Biochemist: An asparagine in a loop of our target, TusB from Gammaproteobacteria, meets side chains from two helices of a 64-residue minibinder.

The target sequence is: MLYTISRSPYAFDLLAFLRIVQPSDELLLLSDGVIAGLNGSLFENMLSASSLVLYALENDIIARGLFDYFSNNIAIISYNDFIRLTEKHIQHMAW

The starting binder is: MSEKEKLVERVLALIARAYELKGRDDFDEEGNRMHYSRISIDDLRSNIRRLEKRVAKLEAEAAQ

This is the structural model for those sequences.
């Protein structure tokens, strides 16, 4: 399953989300959701401890000035890779 | 080893070096292999440039 998170981790229950995911499910952080990928943050620690495959959209990171502070543990991807990711998954869900 | 596999190994080596320079011992190699093995060669190269700049900055700070 591919999940997308577009809201700040302060605006929704990340723990509830992490209880429903399966090993090797994929998560894309985009828009304000990229805030969850800040290196050393509680949210990044929670995501890194999960079994999810982690991506974040480069443009949204740069637009928020977060590039220098972003996690090494989350693959930063272009729009082209985002499109390929959505084509790869039959089902995907905005959380 | 394929070009993509070489790029993934380069990414992992750069992250491992960044962890070493920060004095951290909690690098998750297998998790990061999973994350980076699924992106394109072009995005791997972009991430390598990002990680090289980060490692270079960390090395310069350690030399001060």
């Amino acid at each position: 399953m591919l999940y997308t998170i577009s809201r700040s981790p302060y605006a929704f229950d990340l723990l509830a989300f992490l209880r429903i995911v399966q090993p090797s499910d994929e998560l894309l952080l985009l828009s304000d959701g990229v805030i969850a990928g800040l290196n050393g943050s509680l949210f990044e620690n929670m995501l890194s401890a999960s079994s999810l495959v982690l991506y974040a959209l480069e443009n949204d990171i740069i637009a928020r000035g977060l590039f220098d502070y972003f996690s090494n543990n989350i693959a930063i991807i272009s729009y082209n890779d985002f499109i390929r990711l959505t084509e790869k998954h039959i089902q995907h869900m905005a959380w | 080893m394929s070009e993509k596999e070489k790029l993934v190994e380069r990414v992992l080596a750069l992250i491992a070096r960044a962890y070493e320079l920060k004095g951290r011992d909690d690098f998750d190699e297998e998790g990061n292999r999973m994350h980076y093995s699924r992106i394109s060669i072009d995005d791997l190269r972009s991430n390598i440039r990002r990680l090289e700049k980060r490692v270079a900055k960390l090395e310069a700070e350690a030399a001060q």

What surrounds that asparagine?

Structural biologist: That is target N73, hydrogen bonded to binder Y19, N32 and H35. The binder's second helix and following loop cover target strand residues, including V53, Y55, A75 and I77, while its third helix reaches from target D81 to F67. All structures and binding effects here are inferred by computation, with none observed experimentally. Each mutant is built on the template, meaning the best design so far.

Biochemist: What do the binder substitutions N32L and H35M do?

Structural biologist: They give a poorer predicted binder. In helix 2, N32 hydrogen bonds to target N73, and H35 to the backbone of target L52 and N73. Leucine and methionine cannot reproduce those bonds, a plausible cause, though the mutant has no reliable pose to inspect.

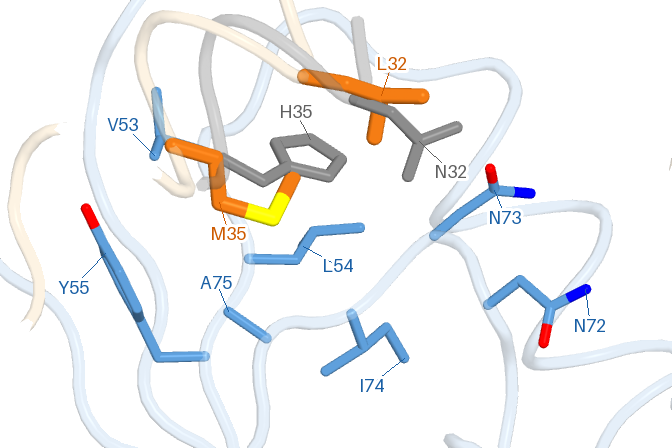
Binder N32L and H35M near target V53, L54 and N73, with old side chains gray, new ones orange and target residues blue. The close-ups each come from a single predicted structure, whose polar contacts are dashed; the description keeps to bonds found in a majority of the models.

Biochemist: How about R38K with R54K?

Structural biologist: That pair is expected to hurt. In the binder's loop, K38 keeps the salt bridge to target E26 but loses arginine's packing against V53 and Y55. In helix 3, K54 still bonds to target N72 and the F70 backbone, but no longer to the F67 backbone. Charge is preserved, so arginine's broad, branched tip may be what matters.

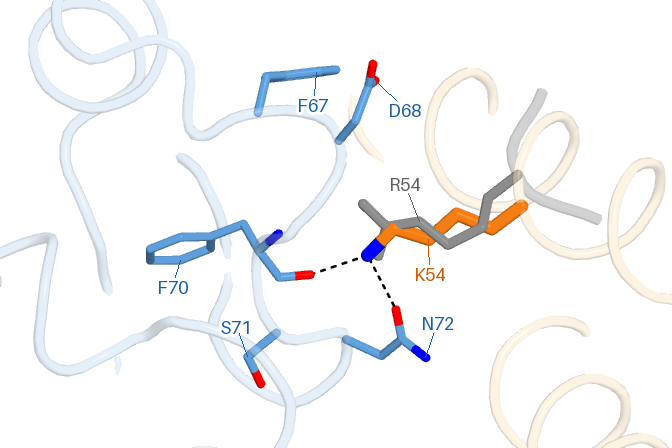
Binder R54K beside target F67, F70 and N72.

Biochemist: And H35M combined with R24L?

Structural biologist: The predicted effect is negative. Binder R24, in a loop, has no lasting target contact, whereas replacing H35 again removes backbone hydrogen bonds. I suspect the methionine, but it is never tested alone, and this mutant's placement is uncertain.

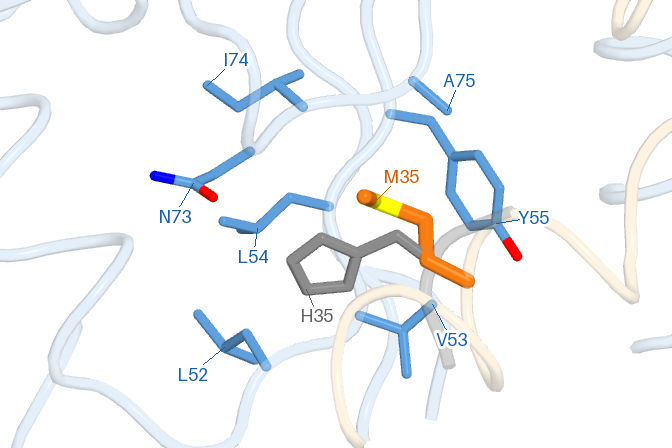
Binder H35M with target L52, V53, L54 and N73.

Biochemist: What happens with Y19E and I39M?

Structural biologist: The modelled interface deteriorates sharply, leaving no dependable pose. Y19 in helix 1 bonds to target N73, and loop residue I39 rests against target Y55, A75 and I77. Glutamate may be a poor stand-in for tyrosine, or flexible methionine may fit that hydrophobic patch badly.

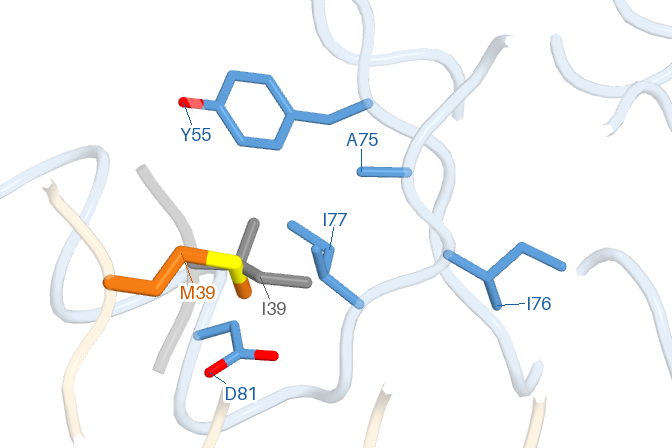
Binder I39M against target Y55, A75 and I77.

Biochemist: What about K22H and R54L?

Structural biologist: They are predicted to weaken binding greatly. K22 in helix 1 makes no persistent contact, but R54 bonds to the target's F67 and F70 backbone and to N72. The new contacts are unresolved, though a leucine side chain cannot supply such bonds.

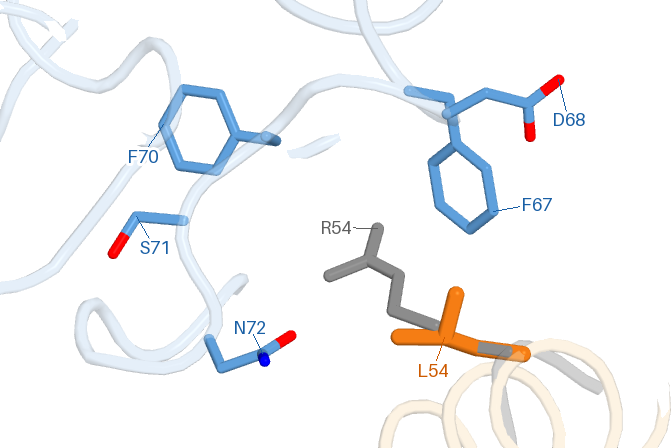
Binder R54L, overlaid on the template's pose, near target F67, F70 and N72.

Biochemist: And N32M with R50K?

Structural biologist: This is a much poorer predicted binder, with no trustworthy placement. Methionine lacks the amide that N32 offers target N73. R50 in helix 3 lies against target F67 and I76, which lysine may cover less well. Either substitution could be responsible.

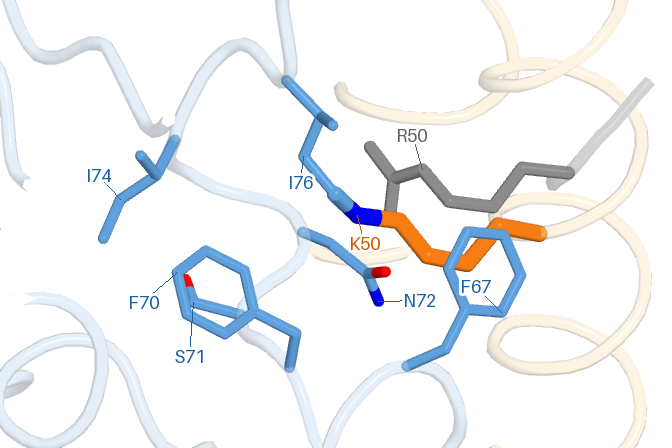
Binder R50K near target F67 and I76.

Biochemist: Suppose R50K comes with D43N instead?

Structural biologist: The predicted effect is strongly negative. D43 in helix 3 hydrogen bonds to the side chain and backbone of target S78, despite sitting near negatively charged target D81. Asparagine would remove that repulsion but might accept those bonds less well. Without a clear pose, I cannot separate this from R50K.

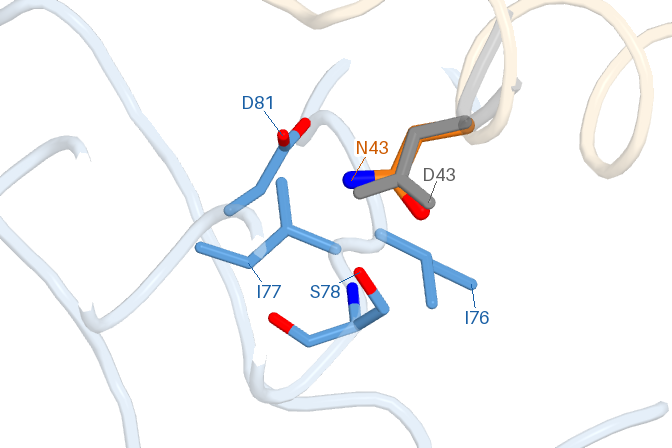
Binder D43N, overlaid on the template's pose, beside target I77, S78 and D81.

Biochemist: How do S46H and R54M fare?

Structural biologist: They are expected to hurt badly, and the resulting arrangement is uncertain. S46 in helix 3 only grazes target E58, so histidine adds bulk at the margin. Methionine keeps some of R54's length without its hydrogen bond donors, which the target backbone seems to favor.

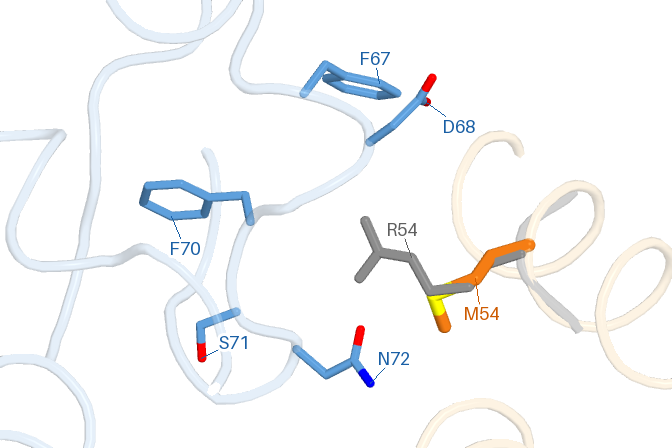
Binder R54M, superimposed on the template's pose, with target F67, F70 and N72.

Biochemist: What of D43S and R50M?

Structural biologist: The modelled interface deteriorates severely. Serine may be too short to reach target S78 as D43 does, and methionine removes R50's charge and flat tip beside target F67 and I76. Both ideas rest on the template, since the mutant cannot be placed reliably.

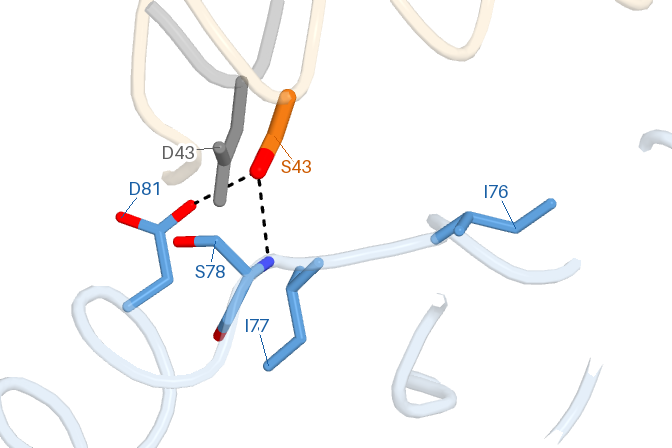
Binder D43S near target I77, S78 and D81.

Biochemist: And R50Y together with R54E?

Structural biologist: That makes a far poorer predicted binder, without a settled pose. Tyrosine puts a rigid ring where R50 meets target F67 and I76. Glutamate cannot donate R54's hydrogen bonds and would probably be unwelcome beside the target's backbone carbonyls.

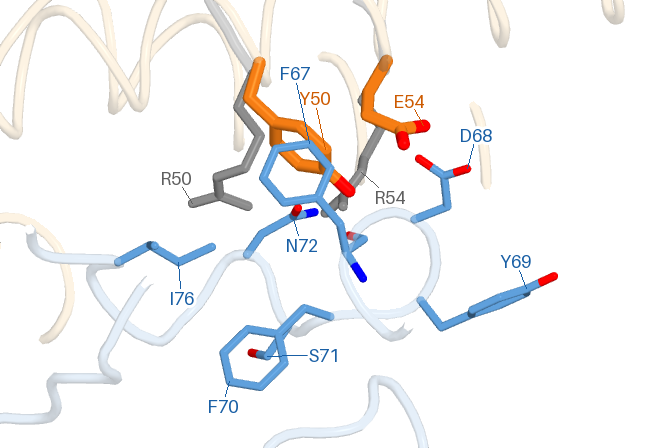
Binder R50Y and R54E, overlaid on the template's pose, near target F67, F70, N72 and I76.

Biochemist: What do M34Q and H35N do?

Structural biologist: The modelled interface improves greatly, and this mutant replaces the starting design as the template. In helix 2, M34 simply leans on target S24, whereas Q34 hydrogen bonds to it and touches target V53. N35 keeps histidine's bond to the target N73 backbone and exchanges the L52 backbone for that of L54. Binder R38 also shifts its packing from target V53 and Y55 to E26. Amides seem well suited to these polar groups, though neither substitution can be credited alone.

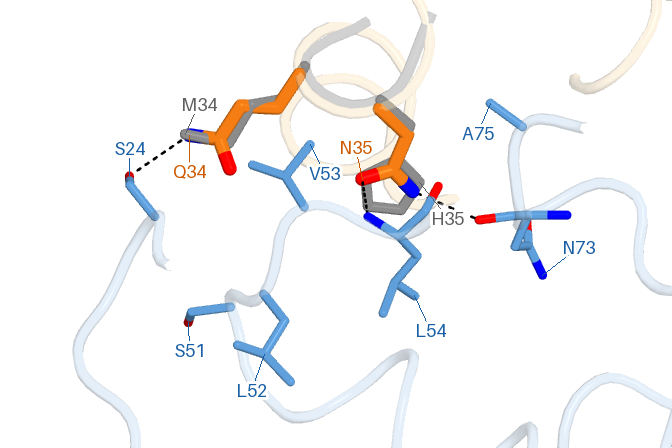
Binder M34Q and H35N with target S24, V53, L54 and N73.

Biochemist: How about Y36F and R49K?

Structural biologist: They are predicted to strengthen binding, so both join the template. In helix 2, F36 gives up tyrosine's bonds to the target N72 and I74 backbone, but extends its packing from A75 to N73 and I74. Binder R50 now bonds to the target S71 and I74 backbone, perhaps because the hydroxyl is gone. Binder Y19 gains packing against target N73, while binder I15 loses touch with target N72. Position 49 in helix 3 has no stable contact either way, so contacts cannot explain any contribution from it.

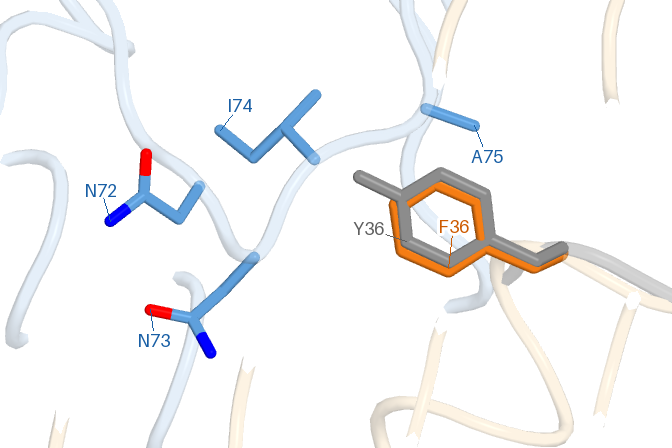
Binder Y36F beside target N72, N73, I74 and A75.

Biochemist: What happens with F36I and I39N?

Structural biologist: They are expected to hurt considerably, and no convincing pose emerges. Binder F36 and I39 both touch target A75 and its neighbors. Removing the ring and making position 39 polar probably disrupts that shared packing.

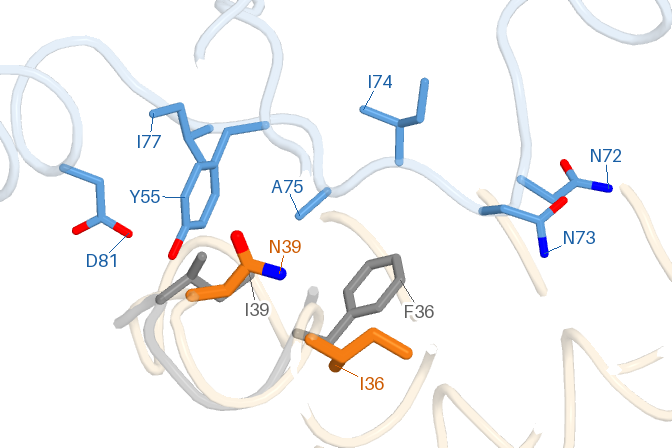
Binder F36I and I39N, superimposed on the template's pose, near target Y55, N73, A75 and I77.

Biochemist: And N32D with D43Y?

Structural biologist: The predicted effect is large and negative. D32 still touches target N73 but loses the hydrogen bond. Y43 bonds to target E58 and lies against E58, I77 and S78, yet gives up aspartate's bonds to S78. The new contacts apparently fail to repay those losses.

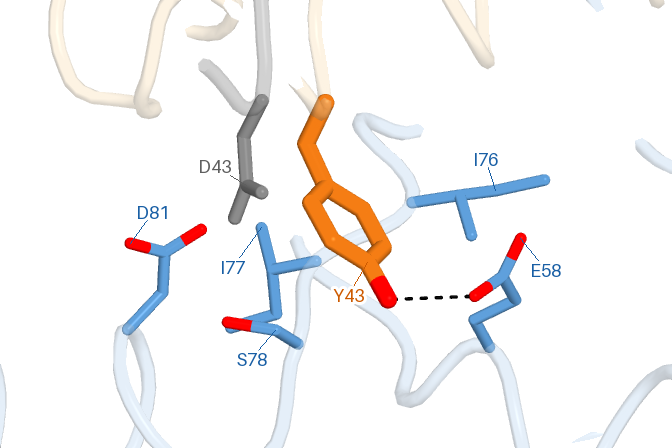
Binder D43Y with target E58, I77, S78 and D81.

Biochemist: What about N32Y and L51A?

Structural biologist: The result is a much poorer predicted binder of uncertain orientation. Tyrosine may be too bulky for N32's place against target N73, while alanine probably cannot reach target N72 from helix 3 as L51 does.

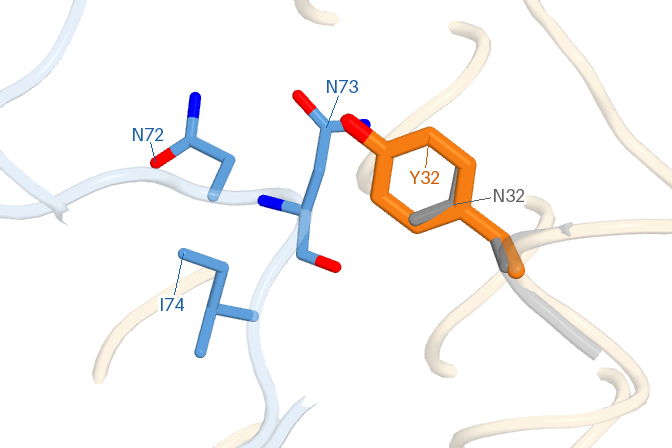
Binder N32Y, overlaid on the template's pose, beside target N72, N73 and I74.

Biochemist: How do F36Y and D43E fare?

Structural biologist: They are predicted to weaken binding substantially, with no reliable pose. F36Y restores the hydroxyl near target I74, and glutamate's extra carbon may misalign the carboxylate that bonds to target S78. Earlier templates accommodate Y36, so I suspect D43E, although it is not isolated.

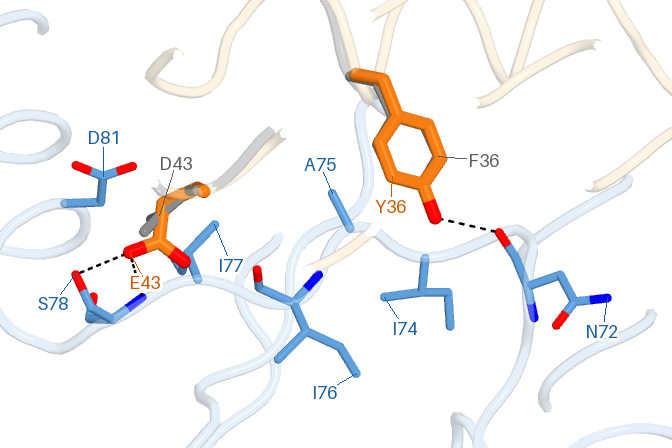
Binder F36Y and D43E near target I74, A75, S78 and D81.

Biochemist: Which design comes out best overall?

Structural biologist: The one carrying M34Q, H35N, Y36F and R49K. It is a far better predicted binder than the start, with a confidently modelled interface.

Its sequence is: MSEKEKLVERVLALIARAYELKGRDDFDEEGNRQNFSRISIDDLRSNIKRLEKRVAKLEAEAAQ

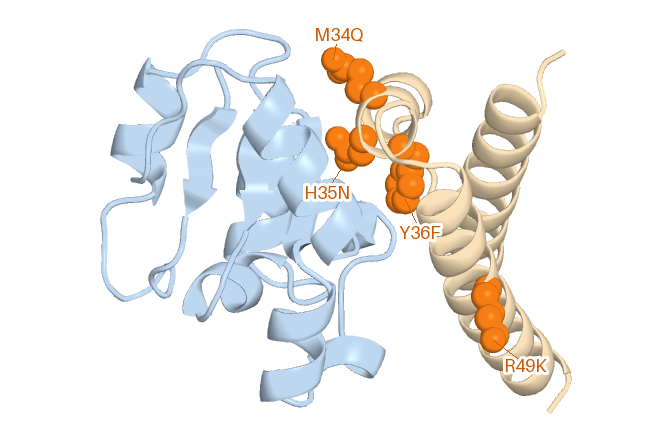
The final complex, with the target pale blue, the binder pale orange and side chains that differ from the start as orange spheres.

Biochemist: So what does TusB want from a binder?

Structural biologist: The predictions favor well-placed hydrogen bonds, especially to the target's backbone, around a small hydrophobic patch. On the binder, that means amides at 32, 34 and 35 facing target N73, S24 and L54, supported by binder Y19. Phenylalanine at 36 and isoleucine at 39 cover the area around target A75. Binder R38 pairs with target E26, S40 with target D81, D43 with target S78 and N47 with the target I76 backbone. Arginines at 50 and 54 engage the target backbone between F67 and I74, with binder L51 resting on target N72.

The predictions disfavor swapping these polar groups for hydrophobic ones, making position 39 polar, or altering D43's length or charge. Even lysine for an interface arginine warrants caution. Since every mutant carries two substitutions, each single-position preference remains an inference.